# Side-chain swaps in a minibinder for a Bacteroidota DNA repair protein

The target is a DNA repair protein from Bacteroidota. Its binding site combines a strand with two helices, where hydrophobic side chains sit among charged ones.

Target sequence: METLQIQNDLLNISEIKISYQPKFKASERPQISCSKQGYEIMKAYWNVDTIAFQEEFKILLLNRNNRLLGVYHVGTGGMSGVVVDAKLVFCAALKAAASSIMLFHNHPSGNLKPSTADIQITNRLVQIGKFMDMPILDHIIITPDDGYYSFADEGLI

Starting 90-residue minibinder: DEEFEIVLTAREFFKELLKLAKRMVRRIKKFFEKNGNTEALDRLKALVDELSGSDEFDYDQFYELLDIMDKVLDAAFALIQAEKAKDKKQ

The two are predicted to dock like this:
Amino acid sequence: METLQIQNDLLNISEIKISYQPKFKASERPQISCSKQGYEIMKAYWNVDTIAFQEEFKILLLNRNNRLLGVYHVGTGGMSGVVVDAKLVFCAALKAAASSIMLFHNHPSGNLKPSTADIQITNRLVQIGKFMDMPILDHIIITPDDGYYSFADEGLI
Amino acid sequence: DEEFEIVLTAREFFKELLKLAKRMVRRIKKFFEKNGNTEALDRLKALVDELSGSDEFDYDQFYELLDIMDKVLDAAFALIQAEKAKDKKQ
């Protein structure tokens, strides 16, 4: 078998890992009704050892009642930021039987303002979500400090 | 401490990718037909049909599927932006 050693990190994968939150009873799954609730869940989950060092892109996978199904770590950034592959996002959503998705990434610097690249990838994922009938409900930027930026709250979604 | 993980081998991921590709073909077919440019979608559909008839895993076909899926998504996005521009001018 030939190796997947191509410059694209996606194509180097021999295994794909999708992590769920610890299994809950269905009635006990957290329900996410607003951006703040999604932020609180993901900030508590986020690795305290990496949040200040590198950009990471993660998603929350939700059922049709907006209850949490799982968390997927989509990618880790290098010196120029994180590269997000929509195919990974929506494959994870299909595998989890998710109805909707919330996007998250961190700014190690503490700057909450989205970059132009952040806006562009968000717009692309929103459109693909509309096509696939797996809508993107929000994109939330977090930092090592308290607080967040929500694309939905700011009217960009 | 108990975590529930889904871990996919490359083969299992290829199967999920194929499911996503089938959904793409089904969900956006009429949009592409309405706009008169179905070349990328036709290529994707042909590859999906070929791969659905086989359980063999082939890295070259896997890379081809990834590439064609990206081309379909790019074409769809471009068509949506063009359609929005037409609506605003009317």

The binder's strand pairs with target residues E15 to Y20, while its first and third helices cover the target helices around C91 and F131. All structures and outcomes here come from computation, with nothing measured at the bench. Each variant is compared with the baseline, the best design so far, and every swap is in the binder.

## I6K, T9S and F31Y

On the strand, I6 pairs with the backbone of target I18 and touches target K95, while T9 grazes target S14. First-helix F31 rests on target F131. What's the verdict on I6K, T9S and F31Y?

Unfavorable: predicted binding is far weaker. The binder shifts, K6 and S9 have no steady partners, and Y31 only skims target F131. Placing lysine near target K95 may cause repulsion, though no swap is isolated.

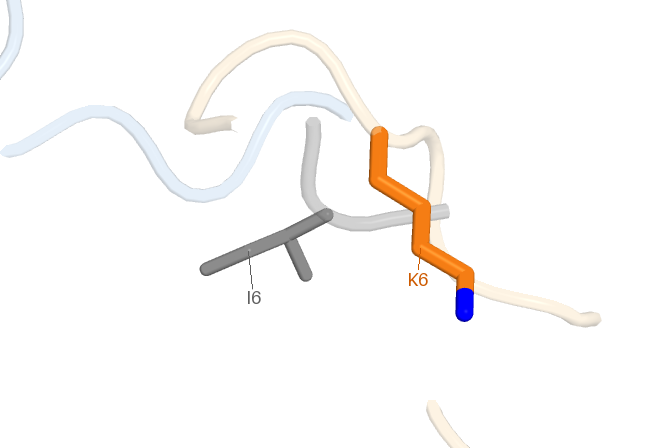
I6K, with the old binder laid onto the new pose: old side chains are gray, new ones orange and target residues blue, though none is near enough here. In every panel, a dashed line is a polar contact in that particular model; some don't hold up in repeat predictions, and the text doesn't count them.

## E2D and R27K

Loop residue E2 has no steady partner. First-helix R27 lies against target F131, M132 and D133, hydrogen-bonding to the F131 backbone. Would E2D with R27K be preferred over the baseline?

No, neither design is predicted to bind better. D2 brushes target Y20 and P22. K27 loses the hydrogen bond but forms a salt bridge with target D133, plausibly an even trade.

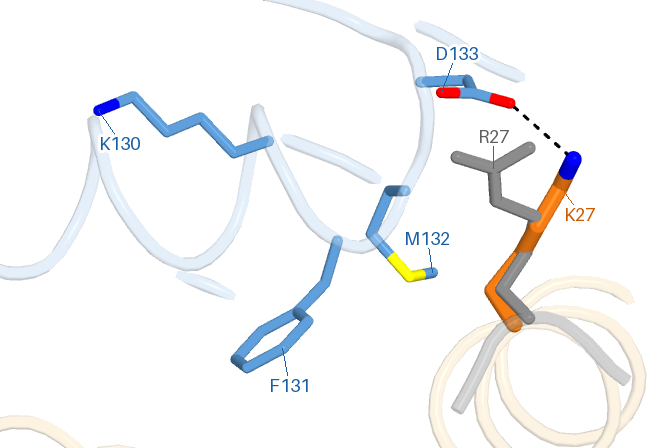
R27K beside target K130, F131, M132 and D133.

## L8N and F31Y

Strand residue L8 pairs with target I16 and touches target K95, and F31 meets target F131. Do L8N and F31Y sacrifice predicted binding strength?

Yes, a great deal. Y31 keeps its partner, but the binder shifts and N8 merely grazes target K95. Asparagine may unsettle this baseline's strand pairing, although the swaps cannot be separated.

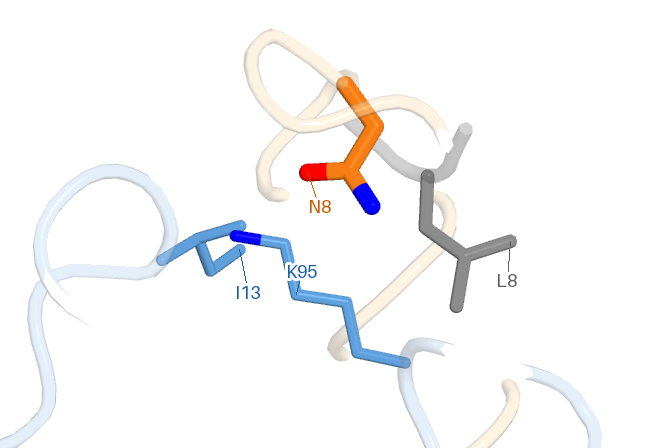
L8N with target I13 and K95, the old binder laid onto the new pose.

## F4M, L8R and L17A

Strand residues F4 and L8 pair with target Y20 and I16, while first-helix L17 sits on target K87 and C91. Is binding better after F4M, L8R and L17A, or not?

It is predicted to be much worse, and the binder cannot be placed reliably, so contacts offer no explanation. Alanine may leave a gap, and arginine may repel target K95.

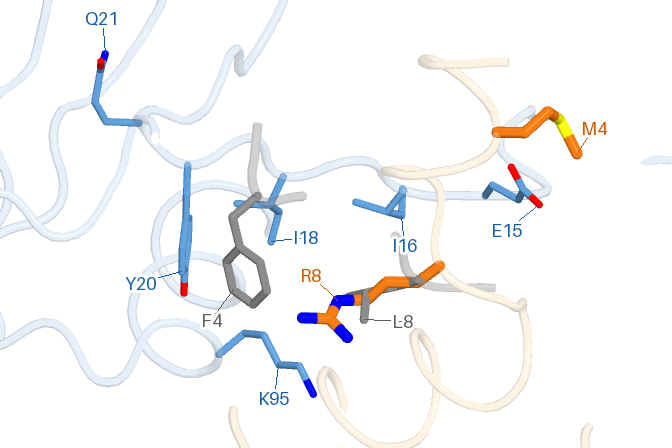
L8R and F4M laid onto the earlier pose, near target I16, Y20 and K95.

## L17W, M69Y and D70E

L17 and third-helix M69 both touch target K87, and D70 forms a salt bridge with it. What's the verdict on L17W, M69Y and D70E?

Unfavorable: computed binding is far weaker, with no dependable pose. Two bulky rings around one target lysine could overcrowd the site.

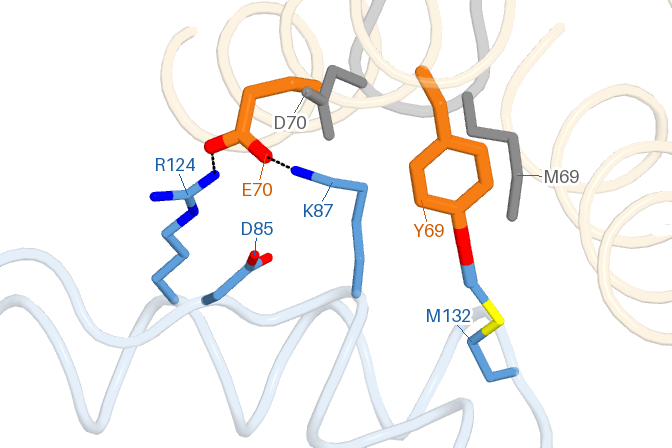
D70E and M69Y with target D85, K87, R124 and M132.

## E5F, E16V and L73M

Strand residue E5 and first-helix E16 form salt bridges with target K17 and K95, respectively. Third-helix L73 touches target I128. Would the E5F, E16V and L73M variant be preferred?

Yes, it is predicted to bind better and becomes the baseline. F5 lies against target K17 and S19, V16 meets target C91, and M73 reaches target A86 and K87 as well as I128. Added nonpolar packing may outweigh the lost salt bridges, but the credit belongs to the set.

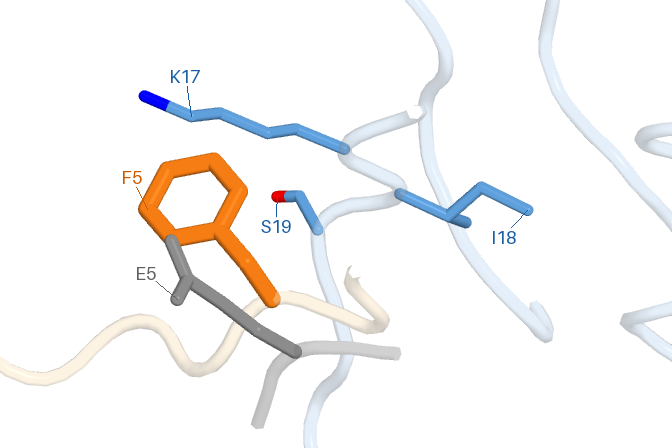
E5F beside target K17, I18 and S19.

## F62M and Y63N

In the third helix, F62 has no steady partner, while Y63 touches the target's I6 and L11. Do F62M and Y63N sacrifice modelled binding strength?

No, it is preserved, and the baseline stays. N63 still contacts target L11, which M62 just brushes. Aromatic rings seem dispensable here.

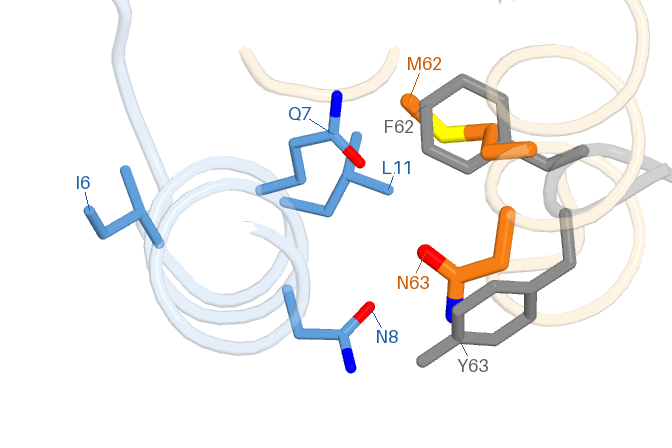
Y63N and F62M with target I6, Q7, N8 and L11.

## F4S, F31Y and A76Q

F4 pairs with target Y20 and touches target P22. F31 and third-helix A76 both contact target F131. Is binding better after F4S, F31Y and A76Q, or not?

Not better: the prediction is essentially unchanged, so the swaps are dropped. S4 keeps the backbone pairing, which apparently needs no ring. Y31 and Q76 hydrogen-bond to the target backbone at K130 and Q127, while binder I80 loses target F131.

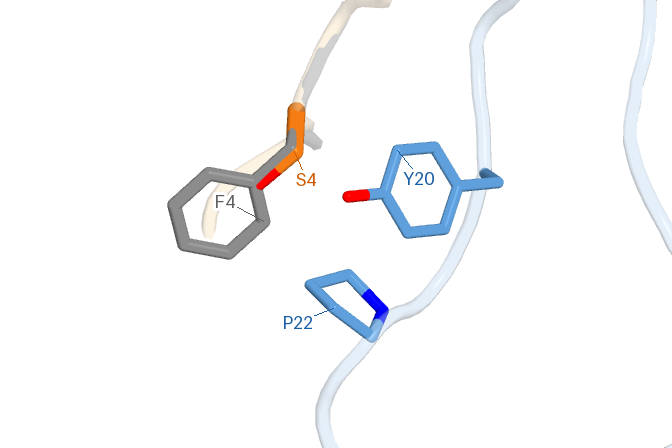
F4S beside target Y20 and P22.

## F4I, V16F and L17Y

F4 pairs with target Y20, and V16 and L17 share target C91. What's the verdict on F4I, V16F and L17Y?

Unfavorable: expected binding falls sharply. I4 loses the backbone bond. F16 touches target C91 and K95, but binder F13, Y17 and L20 all lack their former contact with that cysteine. The larger rings may prop the first helix away from it.

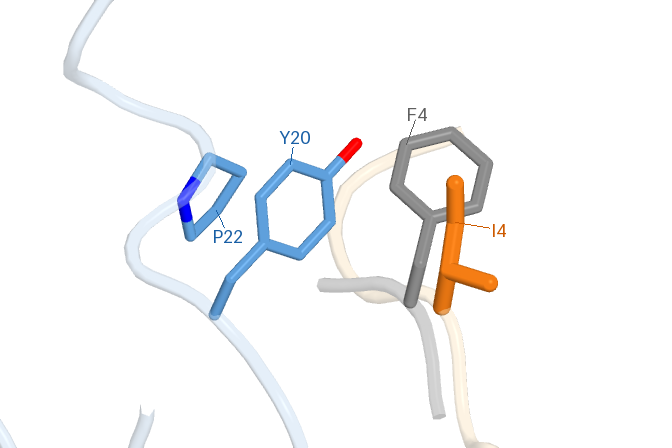
F4I with target Y20 and P22.

## L17P and L20R

L17 covers target K87 and C91. One helical turn along, L20 nestles against target F90, C91 and L94. Would L17P with L20R be preferred?

No, the baseline is predicted to bind far better, and the variant has no reliable pose. Proline probably disrupts the helix, while arginine brings charge to a hydrophobic patch.

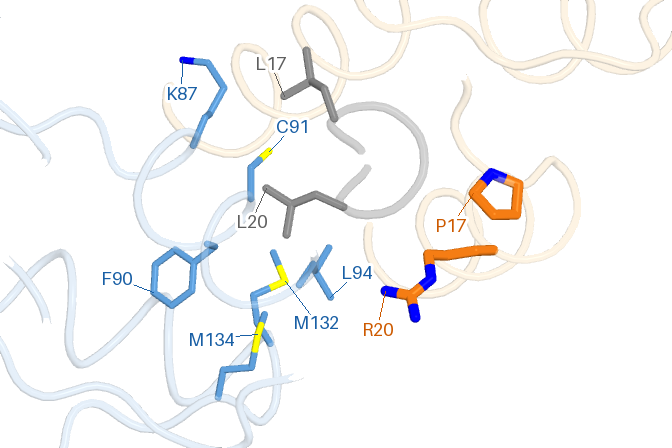
L20R and L17P laid onto the earlier pose, near target K87, F90, C91 and L94.

## V16N and R27E

V16 touches target C91, and R27 spans target F131 to D133. Do V16N and R27E sacrifice predicted strength?

Yes, heavily. N16 contacts target L94 instead, E27 scarcely reaches target F131, and binder F31 loses that ring. Repulsion between E27 and target D133 is plausible, alongside the loss of valine's nonpolar contact.

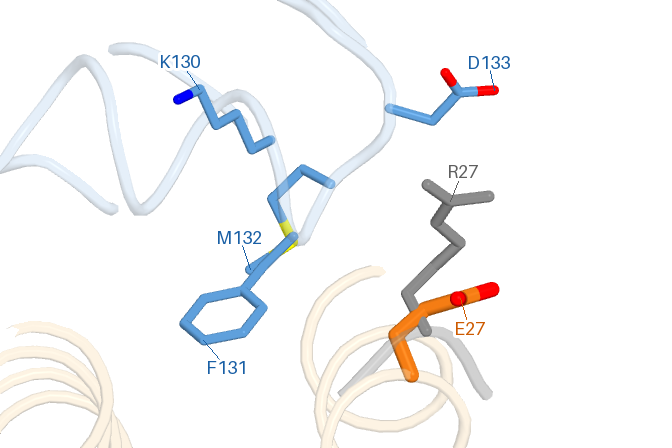
R27E beside target K130, F131, M132 and D133.

## F4I and R27K

F4 and R27 hydrogen-bond to the target backbone at Y20 and F131. Is binding better after F4I and R27K, or not?

Computed binding is about the same, so the baseline holds. I4 keeps the strand pairing, and K27 again forms a salt bridge with target D133. Either positive side chain seems to suit position 27.

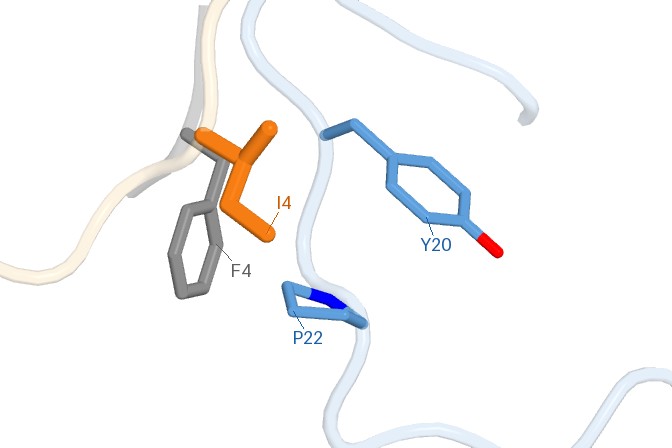
F4I next to target Y20 and P22.

## F5V, M73Y and I80T

F5 covers target K17 and S19, M73 touches target A86, K87 and I128, and third-helix I80 meets target Q127 and F131. What's the verdict on F5V, M73Y and I80T?

Unfavorable: predicted binding is weaker. V5 loses target S19, Y73 loses target K87, and T80 loses target F131. These small packing losses may add up.

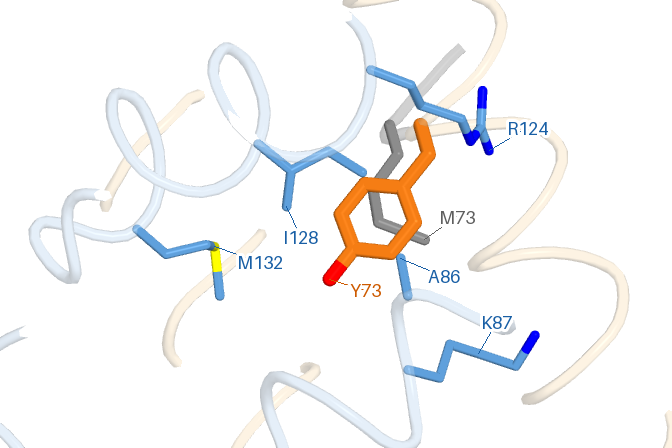
M73Y among target A86, K87, R124, I128 and M132.

## I6G and Y59L

Binder I6 pairs with target I18, while third-helix Y59 touches the target's own I6. Would I6G with Y59L be preferred?

No, neither design has a predicted edge, and the baseline stays. The binder shifts, G6 only grazes the target strand, and binder F4 loses its pairing. However, L59 finds target I13, and binder L8 and F13 gain target I18, which may compensate.

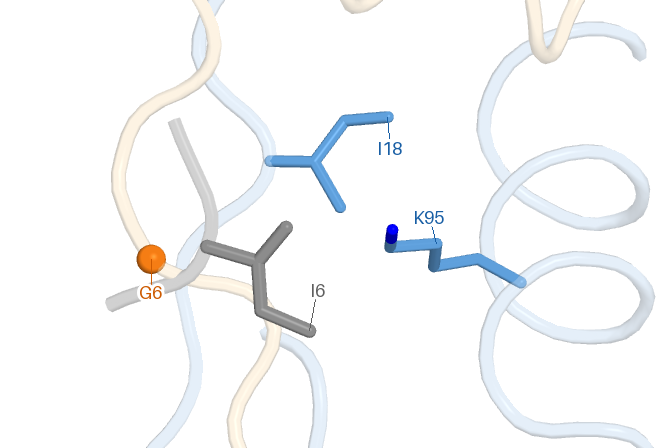
I6G with target I18 and K95.

## E2Y, F31M and D70Q

E2 has no steady contact, F31 rests on target F131, and D70 bridges to target K87 near the like-charged target D85. Do E2Y, F31M and D70Q sacrifice computed strength?

Yes, it drops. Y2 gains target P22, but M31 disengages and Q70 holds target K87 by a hydrogen bond instead of a salt bridge. Losing either the ring or the charge could be responsible.

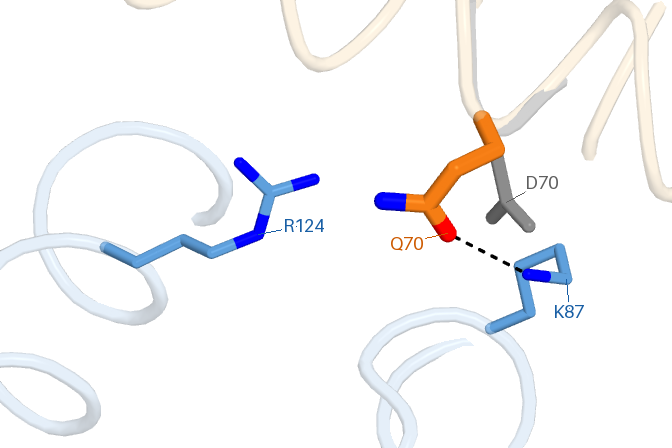
D70Q with target K87 and R124.

## L20F and D70Q

L20 sits against target F90, C91 and L94, and D70 pairs its charge with target K87. Is binding better after L20F and D70Q, or not?

It is predicted to be far worse. F20 also reaches target K87 and M132, but binder M24 loses target M132, and Q70 again lacks the salt bridge. Touching more residues need not mean fitting better: the ring may crowd the patch, though its effect is not isolated.

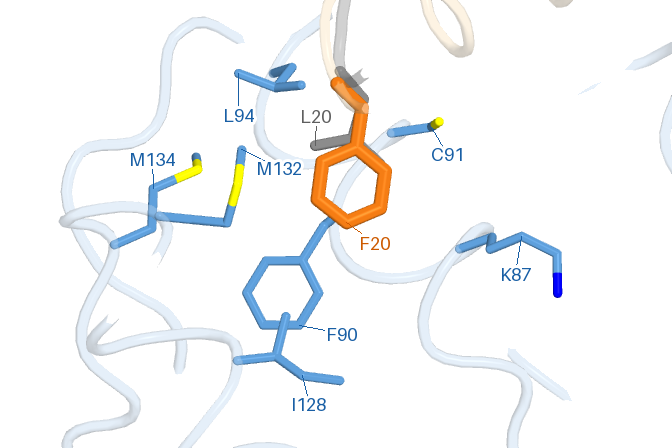
L20F amid target K87, F90, C91, L94 and M132.

## E2D, L8E and A76V

E2 lacks a steady partner, L8 touches target I16 and K95, and A76 meets target F131. What's the verdict on E2D, L8E and A76V?

Indifferent: predicted binding hardly changes, so none is kept. V76 retains its partner, D2 and E8 have no lasting contacts, and binder F4 loses its pairing. Gains elsewhere, including binder F77 against target N123, may offset this. This baseline apparently manages without L8.

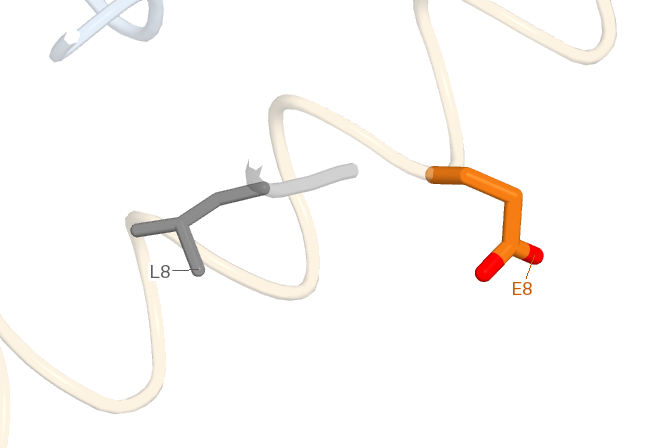
L8E, the old binder laid onto the new pose, with no target residue near enough to draw.

## E2D and L66Q

E2 makes no lasting contact, while third-helix L66 touches target L10 and K87. Would E2D with L66Q be preferred?

Yes, it is predicted to bind better, and both swaps are kept. D2 skims target P22 and K23, Q66 retains target K87, and binder D70 now packs against that lysine too. Glutamine may suit this charged neighborhood. E2D appears in two neutral variants, hinting that L66Q matters more, but neither is tested alone.

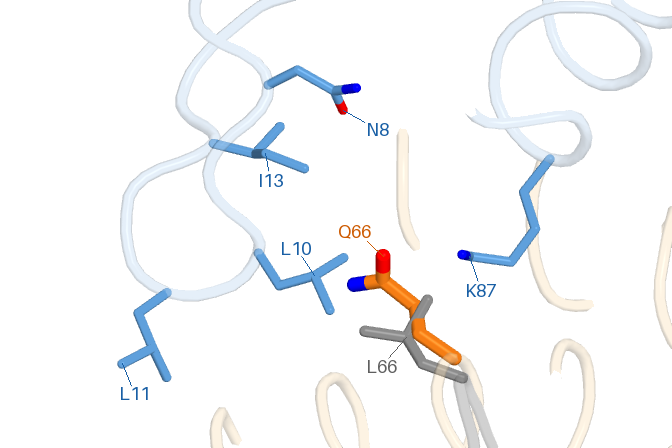
L66Q with target N8, L10, L11, I13 and K87.

## The final design

The best design carries E2D, E5F, E16V, L66Q and L73M. Its interface is confidently modelled, and it is predicted to bind far better than the start.

Final sequence: DDEFFIVLTAREFFKVLLKLAKRMVRRIKKFFEKNGNTEALDRLKALVDELSGSDEFDYDQFYELQDIMDKVMDAAFALIQAEKAKDKKQ

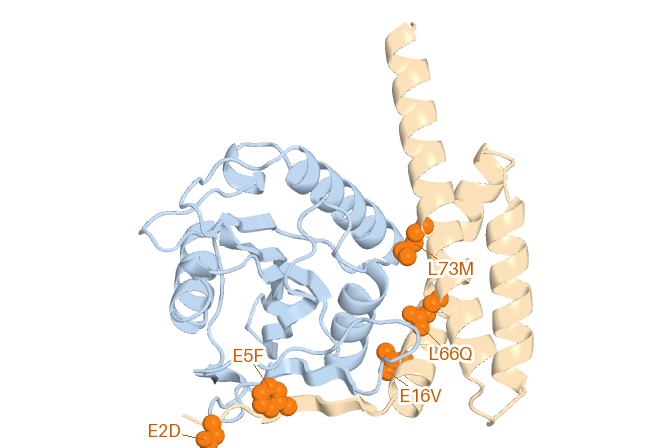
The final complex, target pale blue and binder pale orange, with side chains that differ from the start as orange spheres.

## What this target wants

Every variant combines swaps, so these preferences are inferences. The predictions favor leucines at binder positions 17 and 20, joined by F13 and V16 around target C91. Every variant that replaces either leucine, whether with a ring, alanine, proline or arginine, fares far worse.

Around target F131, they favor an aromatic residue at binder position 31, isoleucine at 80, and arginine or lysine rather than glutamate at 27. Around target K87, they favor binder Q66, M73 and the salt bridge from D70.

On the binder's strand, they favor phenylalanine at 5 and tolerate serine or isoleucine at 4. Hydrophobic residues are the safer choice at 6 and 8, where replacements disturb strand pairing and at best break even.